How a nanobody meets a helical face on a HEPN domain-containing protein

One phenylalanine, set in a helix, is the landmark of this site: five residues of the starting nanobody rest against it. The target is a HEPN domain-containing protein from Chryseobacterium, and the sequence shown may be only one domain of it.

Target sequence: MTKTKADIQPQPGKSRKKHSGLQRMETFFQFNDLETSKKKLNSIMNHAIKRNSRIKEDPSVIYHFHQCMQSFVQAGYLIALKENKQTFNTHVEENSPPILGLLSEKEYQNPLLVFKKAFREYSVQEFNYFLSEMVYFSLRVYHNLPERNIISPYLHLIKMLDAAYLIIERRGKQ

Starting nanobody, numbered sequentially along the chain: DVQLQESGGGLVQAGGSLRLSCAASGSDLSDYFVGWWRQAPGKEREFVARILSPNTSLLADSVKGRFTISIDSAENTLALQMNRLKPEDTAVYYCFAWDDVAYWGQGTQVTVSS

Computed backbone of the complex, before any changes:
């Protein structure tokens, strides 16, 4: 086996310790706030489902956002592995209306359910494929549309962004 | 795990140049995705540039042709060369290092007067 050249190429640092799903999720919001994330994802989706449509946003920003969303999906998977009664729940009024987009009352009360539902339907690998497909079709002028249903995974991603925001807000109020 | 400190900010006239430096300690920058973000007063943070490979970088459209990002693995420093500066480049510039979480410096102010 030839030794790998010592090289100054930046690489993801996974050599030391793995961080929790919550820590990765907090990192996502350091790069992208909730509203910006939903706007970008919506814009990507809108351009991906239209013939001969290309997103006008800076491709370098979209590429970075894409990588952030992949990290977010992984973080969401780690969250989905937790028990339903974990620290993400808070004491919230039973009759409080949903304040974050598409979340149901149960999902607002226990945002862990959003992640569990998403990963019951799609794997991490499947979400990563859908993200790549959305970005691919949004950045190029195409005569064809995506062959697969990308709307359902898109809706899961939006709901997971809302749920993640809620989890982080509630931990900050402990 | 990694600590970052920016330097090189300041006041410069439009059309001028500045070179920002980001010194890292505690870990090698080669273990991280590294780059620069900036935040103007009252605006959202925005991506500026990042290293993709030793010979390849990713730059925001607003700075392409004017900014160059580079890494010195021997000195464990990240640099942002900023040329032909515009008032719109006025912001606090933050370097970052990202593996599965992100580490940020304190920021360095760049002010471009007209």

The landmark is target F31. Around it lie target T27, Q30, H64, Q67 and C68, with H19 in a nearby loop and R24 on a helix. The nanobody reaches F31 with W37 and W104 from its framework and F96, W98 and A102 from CDR3. Its D100 forms a salt bridge with target R24, while L58 and L59 in CDR2 meet target S60. Everything said here about structure or binding comes from computed models, not from measurements.

What happens when F33→Y in CDR1 and A102→V in CDR3 enter the starting design together? F33 has no steady target contact; A102 touches target F31 and makes a backbone hydrogen bond to T27. The pair is predicted to boost binding, and both substitutions join the baseline. Y33 still finds no steady contact, but V102 keeps the backbone bond and now touches T27, Q30 and F31. The larger hydrophobic side chain probably helps, though the two changes were not separated.

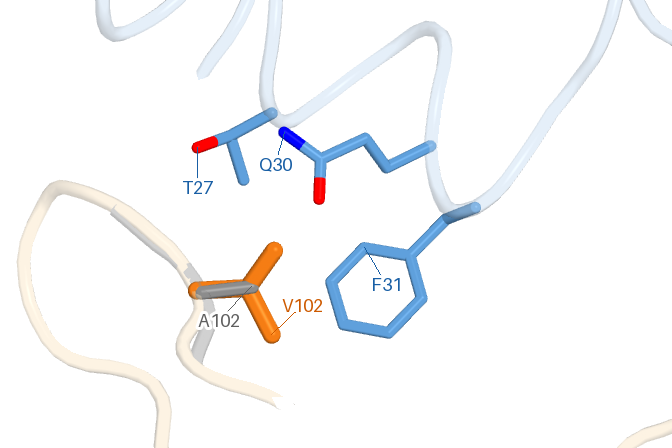
Close-up of A102→V near target T27, Q30 and F31, with the old side chain gray, the new one orange and the target's residues blue. Here and below, any dashes link polar atoms that lie close in one sampled model; the text goes by what most predictions agree on, which may be fewer bonds.

Can the baseline take V34→P in CDR1, L52→V in CDR2 and V101→I in CDR3? V34 has no steady contact, L52 rests against target Y63, and V101 touches H19, Q23 and R24. This candidate is predicted to be strongly deleterious, so the baseline stands. The model no longer places the nanobody dependably, and nothing shows which substitution is responsible.

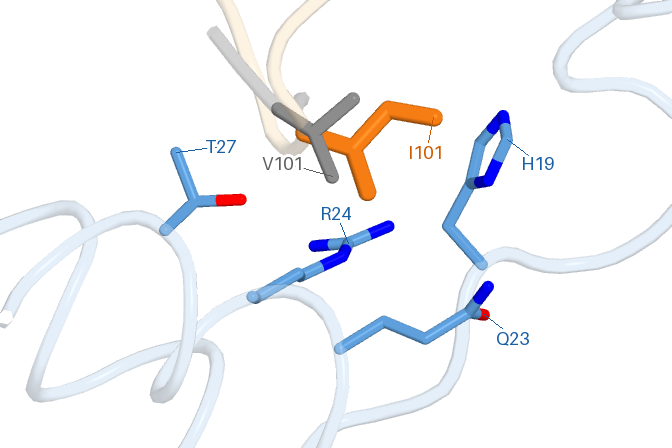
Close-up of V101→I near target H19, Q23, R24 and T27.

What if L52→I is combined with D100→Y and V101→A? In the baseline, L52 meets target Y63, D100 bonds to H19 and pairs with the positive charge of R24, and V101 touches H19, Q23 and R24. The trio is expected to reduce affinity greatly and is dropped. No reliable placement emerges. Tyrosine cannot replace aspartate's negative charge, which may contribute, but three changes are tangled together.

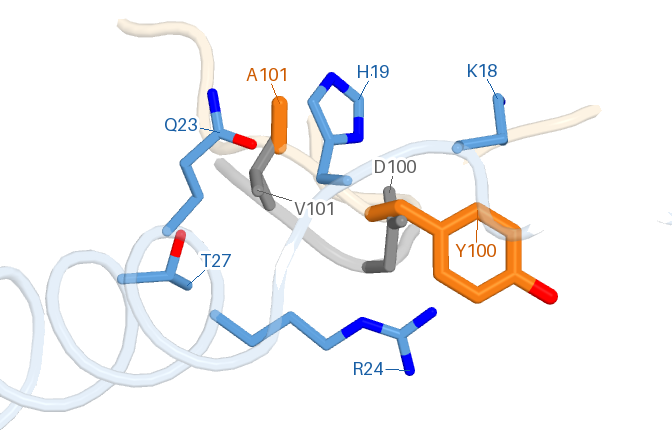
Close-up of D100→Y and V101→A, laid onto the earlier design's pose, near target H19, Q23 and R24.

How do L52→V and V101→I fare with T56→E, also in CDR2, as their partner? T56 has no steady contact in the baseline; L52 and V101 have the contacts already described. The prediction is a clear gain in binding, and all three are carried forward. Oddly, contacts shrink: V52 loses Y63, I101 keeps H19 and Q23 but not R24, E56 touches nothing steadily, and R50 loses a hydrogen bond to target H64. The contacts do not explain the improvement.

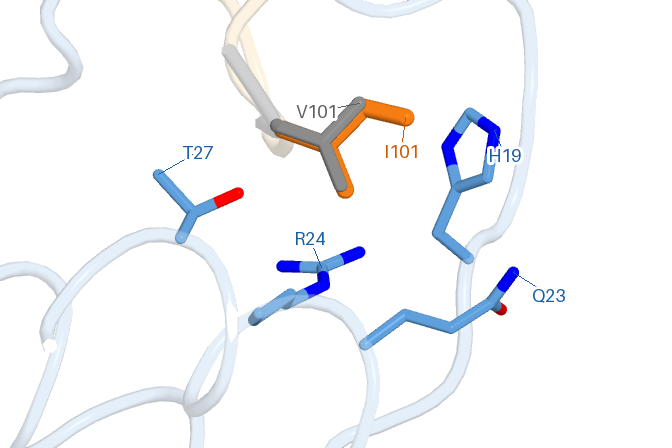
Close-up of V101→I near target H19, Q23, R24 and T27, in the candidate that also carries L52→V and T56→E.

Do D28→S in CDR1 and S53→T and S57→A in CDR2 matter, given that none of the three old residues has a steady target contact? The candidate is predicted to weaken binding severely, leaving the baseline unchanged. The nanobody has no trustworthy position in the model, and the old contacts offer no explanation.

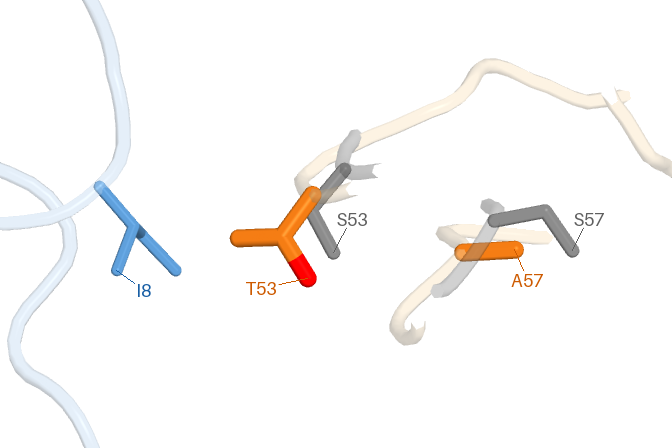
Close-up of S53→T and S57→A, with target I8 drawn.

What follows from D31→Y and Y33→N in CDR1 plus I101→P in CDR3? D31 only grazes target G13 and K14, Y33 now rests against P12 and Q67, and I101 touches H19 and Q23. A large loss is predicted, and none of the three is kept. The pose becomes unreliable. Proline is a rigid residue and may not suit this part of CDR3, but that remains a guess within a trio.

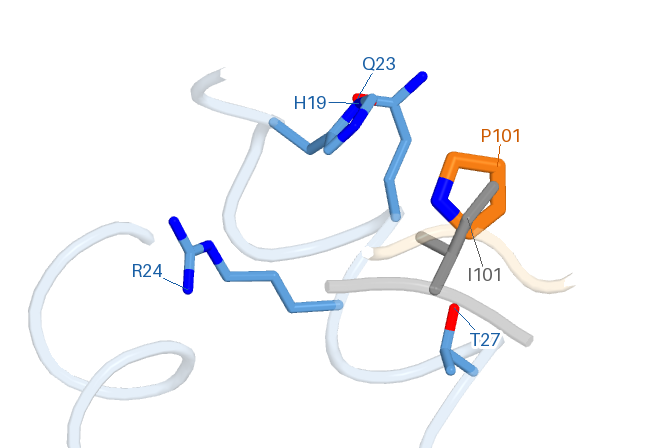
Close-up of I101→P near target H19, Q23, R24 and T27.

Would L59→D, F96→L and D100→E preserve the interface? L59 makes a backbone hydrogen bond to target S60, F96 rests against F31, and D100 serves H19 and R24. Together they are expected to diminish binding sharply, and the baseline remains. No firm pose is found. Glutamate keeps the negative charge but is longer, while leucine removes an aromatic ring beside F31; either could matter.

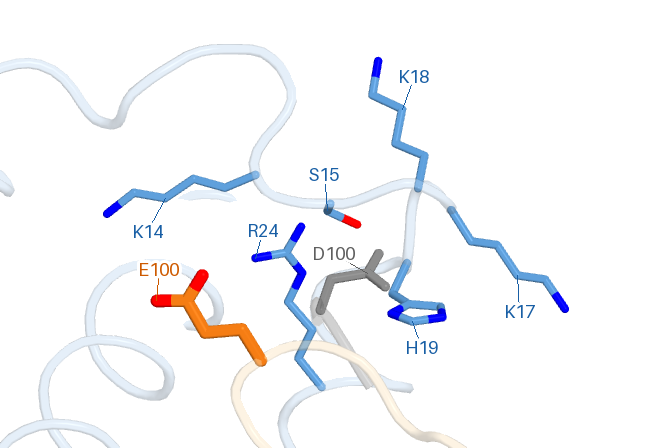
Close-up of D100→E near target K17, H19 and R24.

Can aromatic residues be traded, with F96→W and W98→F, alongside D31→H? F96 meets target F31, W98 spans P12, T27, F31, H64, Q67, C68 and S71, and D31 makes only slight contact with G13 and K14. This candidate is predicted to be highly deleterious and goes no further. The model loses a dependable placement. Aromatic character survives at both CDR3 positions, so size may count too: phenylalanine is smaller than tryptophan.

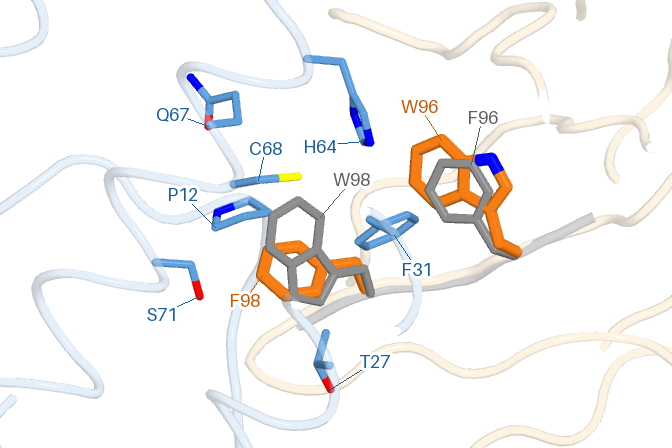
Close-up of F96→W and W98→F, laid onto the earlier design's pose, near target F31, H64 and Q67.

What if only CDR3 changes, through D100→Y and Y103→L? D100 holds H19 and R24 in the baseline, whereas Y103 just grazes H19. Affinity is expected to fall steeply, and both substitutions are left out. The pose is again undependable. Losing the negative charge opposite target R24 is a plausible cause, although Y103→L could share the blame.

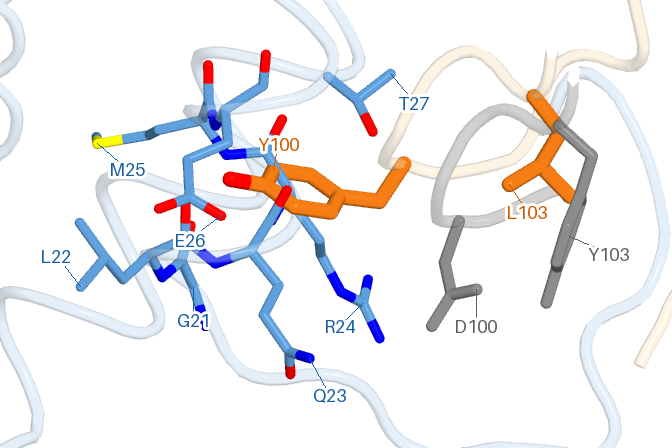
Close-up of D100→Y and Y103→L, laid onto the earlier design's pose, near target Q23, R24 and T27.

How would CDR3 cope with W98→M, D99→Q and I101→E? W98 covers the broad patch around target F31 and H64, D99 touches S15, and I101 rests against H19 and Q23. The prediction is a severe weakening of binding, so the baseline holds. No settled interface appears. Methionine lacks tryptophan's aromatic ring, and glutamate puts a charge where a hydrophobic side chain had been; their effects cannot be separated.

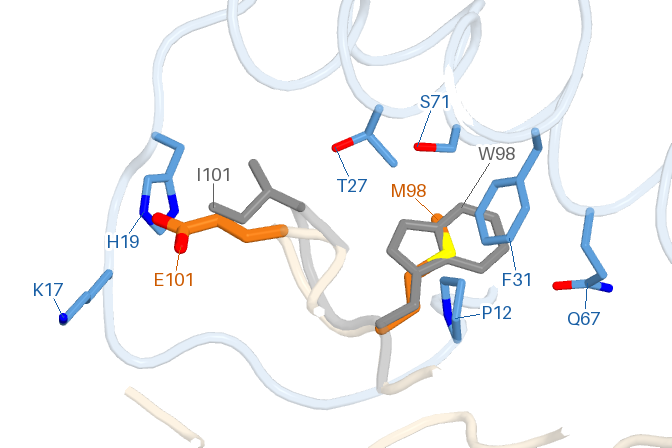
Close-up of W98→M and I101→E, laid onto the earlier design's pose, near target H19, F31 and Q67.

Can polar residues stand in at W98→N and V102→N while CDR1 takes Y33→W? Y33 touches target P12 and Q67, W98 spans its wide patch, and V102 meets T27, Q30 and F31 as well as making its backbone bond. Predicted binding drops heavily, and the candidate is set aside. The nanobody is not placed with any certainty. Two small polar side chains probably make poor neighbors for F31.

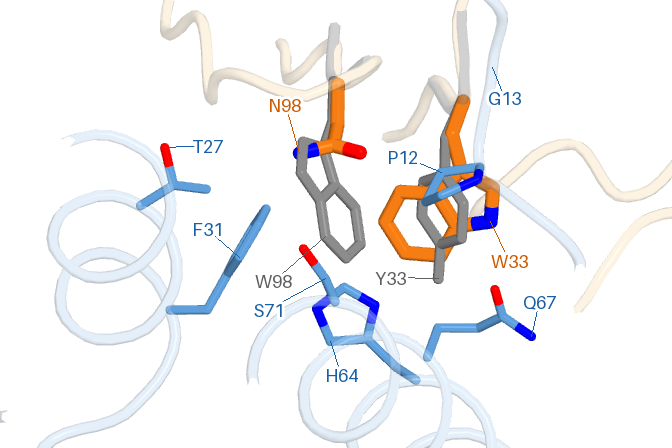
Close-up of Y33→W and W98→N, laid onto the earlier design's pose, near target P12, F31, H64 and Q67.

What do G26→W and D31→Y in CDR1 do alongside I101→V in CDR3? G26 has no steady contact, D31 grazes G13 and K14, and I101 touches H19 and Q23. The group is predicted to be markedly deleterious and is not adopted. The pose is unreliable. Valine at 101 served in an earlier baseline, so one of the CDR1 changes is the likelier problem, but this is not isolated.

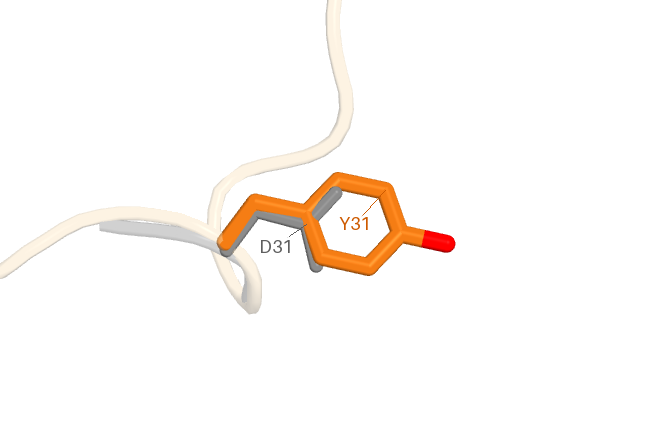
Close-up of D31→Y, laid onto the earlier design's pose, with no target residue close enough to be drawn.

What if D28→S and V34→P return, now with Y33→R between them in CDR1? D28 and V34 have no steady contacts, while Y33 rests against target P12 and Q67. The trio is predicted to strengthen binding, and it enters the baseline. R33 only brushes Q67, S28 and P34 still touch nothing steadily, and R50 regains its hydrogen bond to H64. That bond may help, but the contacts do not settle which substitution matters.

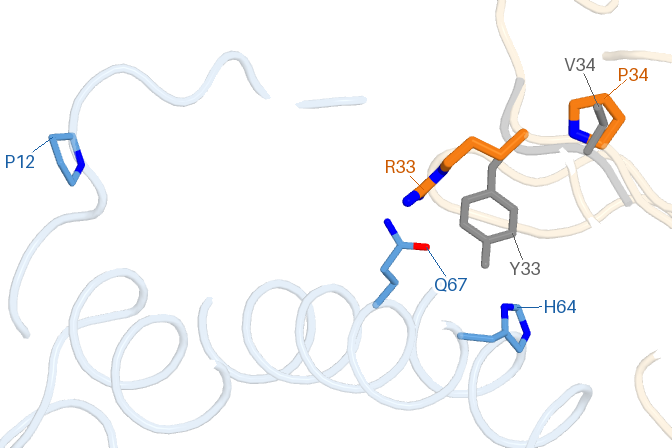
Close-up of Y33→R and V34→P near target P12, H64 and Q67.

How much do D100→N, V102→L and Y103→L disturb CDR3? D100 bonds to target H19 and forms the salt bridge with R24; V102 lies against T27, Q30 and F31; Y103 has a slight contact with H19. A large loss of affinity is predicted, and the baseline is kept. No dependable pose remains. Asparagine is close to aspartate in size but uncharged, so the lost salt bridge is a reasonable suspect among three.

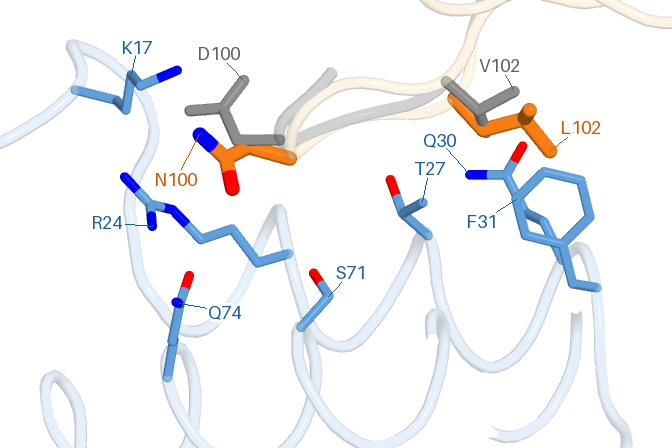
Close-up of D100→N and V102→L, laid onto the earlier design's pose, near target R24, T27, Q30 and F31.

Can the interface absorb L59→W, F96→Y and W98→F? L59 offers its backbone bond to S60, F96 meets F31, and W98 touches F31, H64, Q67 and C68. The candidate is expected to bind far more weakly, and nothing is carried over. The model gives no firm placement. The smaller ring at position 98 may fill this patch less well, though its partners could be at fault.

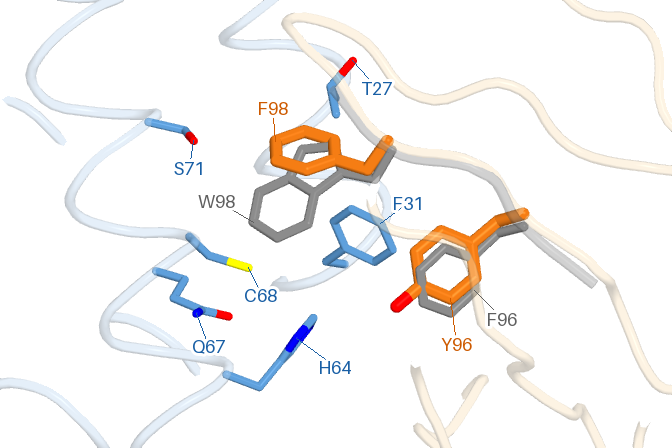
Close-up of F96→Y and W98→F near target F31, H64, Q67 and C68.

What changes with R33→K in CDR1 and L58→D and L59→F in CDR2? R33 brushes target Q67, L58 rests against S60 and Y63, and L59 makes the backbone bond to S60. The combination is predicted to be very harmful, so the baseline stays. Here contacts can be read: D58 of the nanobody bonds to S60 but loses Y63, F59 keeps its backbone bond, K33 touches nothing steadily, and R50 loses H64. Swapping a hydrophobic side chain for a charged one beside Y63 probably hurts.

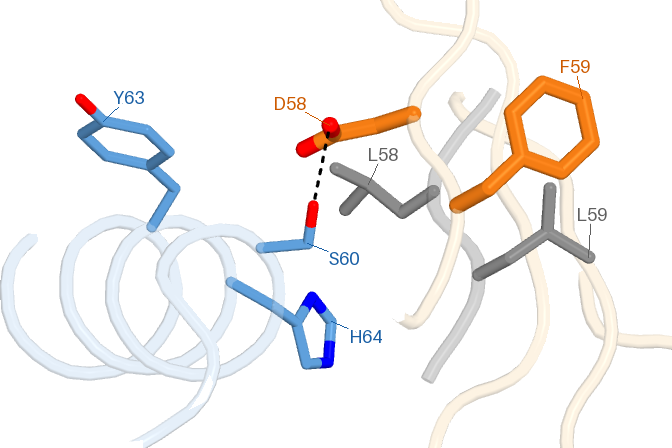
Close-up of L58→D and L59→F near target S60, Y63 and H64.

The best design is therefore the baseline with D28→S, F33→R, V34→P, L52→V, T56→E, V101→I and A102→V relative to the start, and it is predicted to bind far better than the starting design.

Final design: DVQLQESGGGLVQAGGSLRLSCAASGSSLSDYRPGWWRQAPGKEREFVARIVSPNESLLADSVKGRFTISIDSAENTLALQMNRLKPEDTAVYYCFAWDDIVYWGQGTQVTVSS

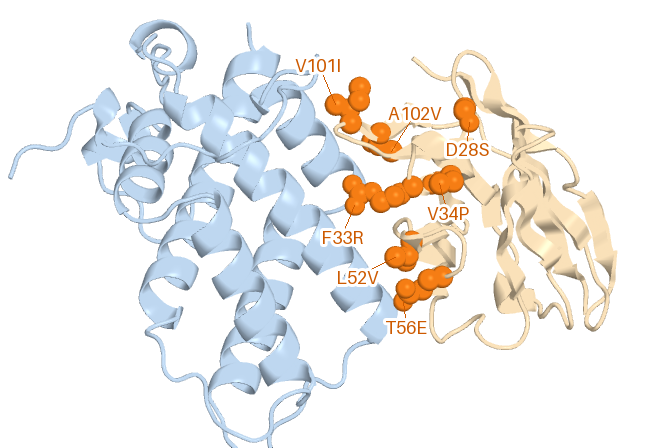
The whole final complex, with the target pale blue, the binder pale orange and the side chains that differ from the start as orange spheres.

What does this target want from a binder? The predictions favor aromatic side chains against F31, supplied by F96 and W98 beside the framework's W37 and W104, which were never varied. Every replacement tried at 96 or 98 fell within a failing group, even when it was aromatic, so keeping phenylalanine and tryptophan is the safer choice. Opposite H19 and R24, they favor aspartate at 100: asparagine, tyrosine and even glutamate appear only in losing combinations.

Beside these, a modest hydrophobic residue suits 101, where valine and isoleucine both feature in successful designs, and valine suits 102. Alanine, proline and glutamate at 101, and asparagine and leucine at 102, all come with predicted losses, never tested alone. In CDR2, leucines at 58 and 59 look worth keeping, as does R50, which was not varied and can bond to Q67 and H64.

CDR1 is harder to read. Position 33 accepts phenylalanine, tyrosine or arginine, and D28→S and V34→P each fail in one group yet succeed together with R33. Substitutions here are best judged in combination. The main things to avoid are losing the acid facing R24, shrinking or making polar the tryptophan patch around F31, and placing a charge where L58 meets Y63.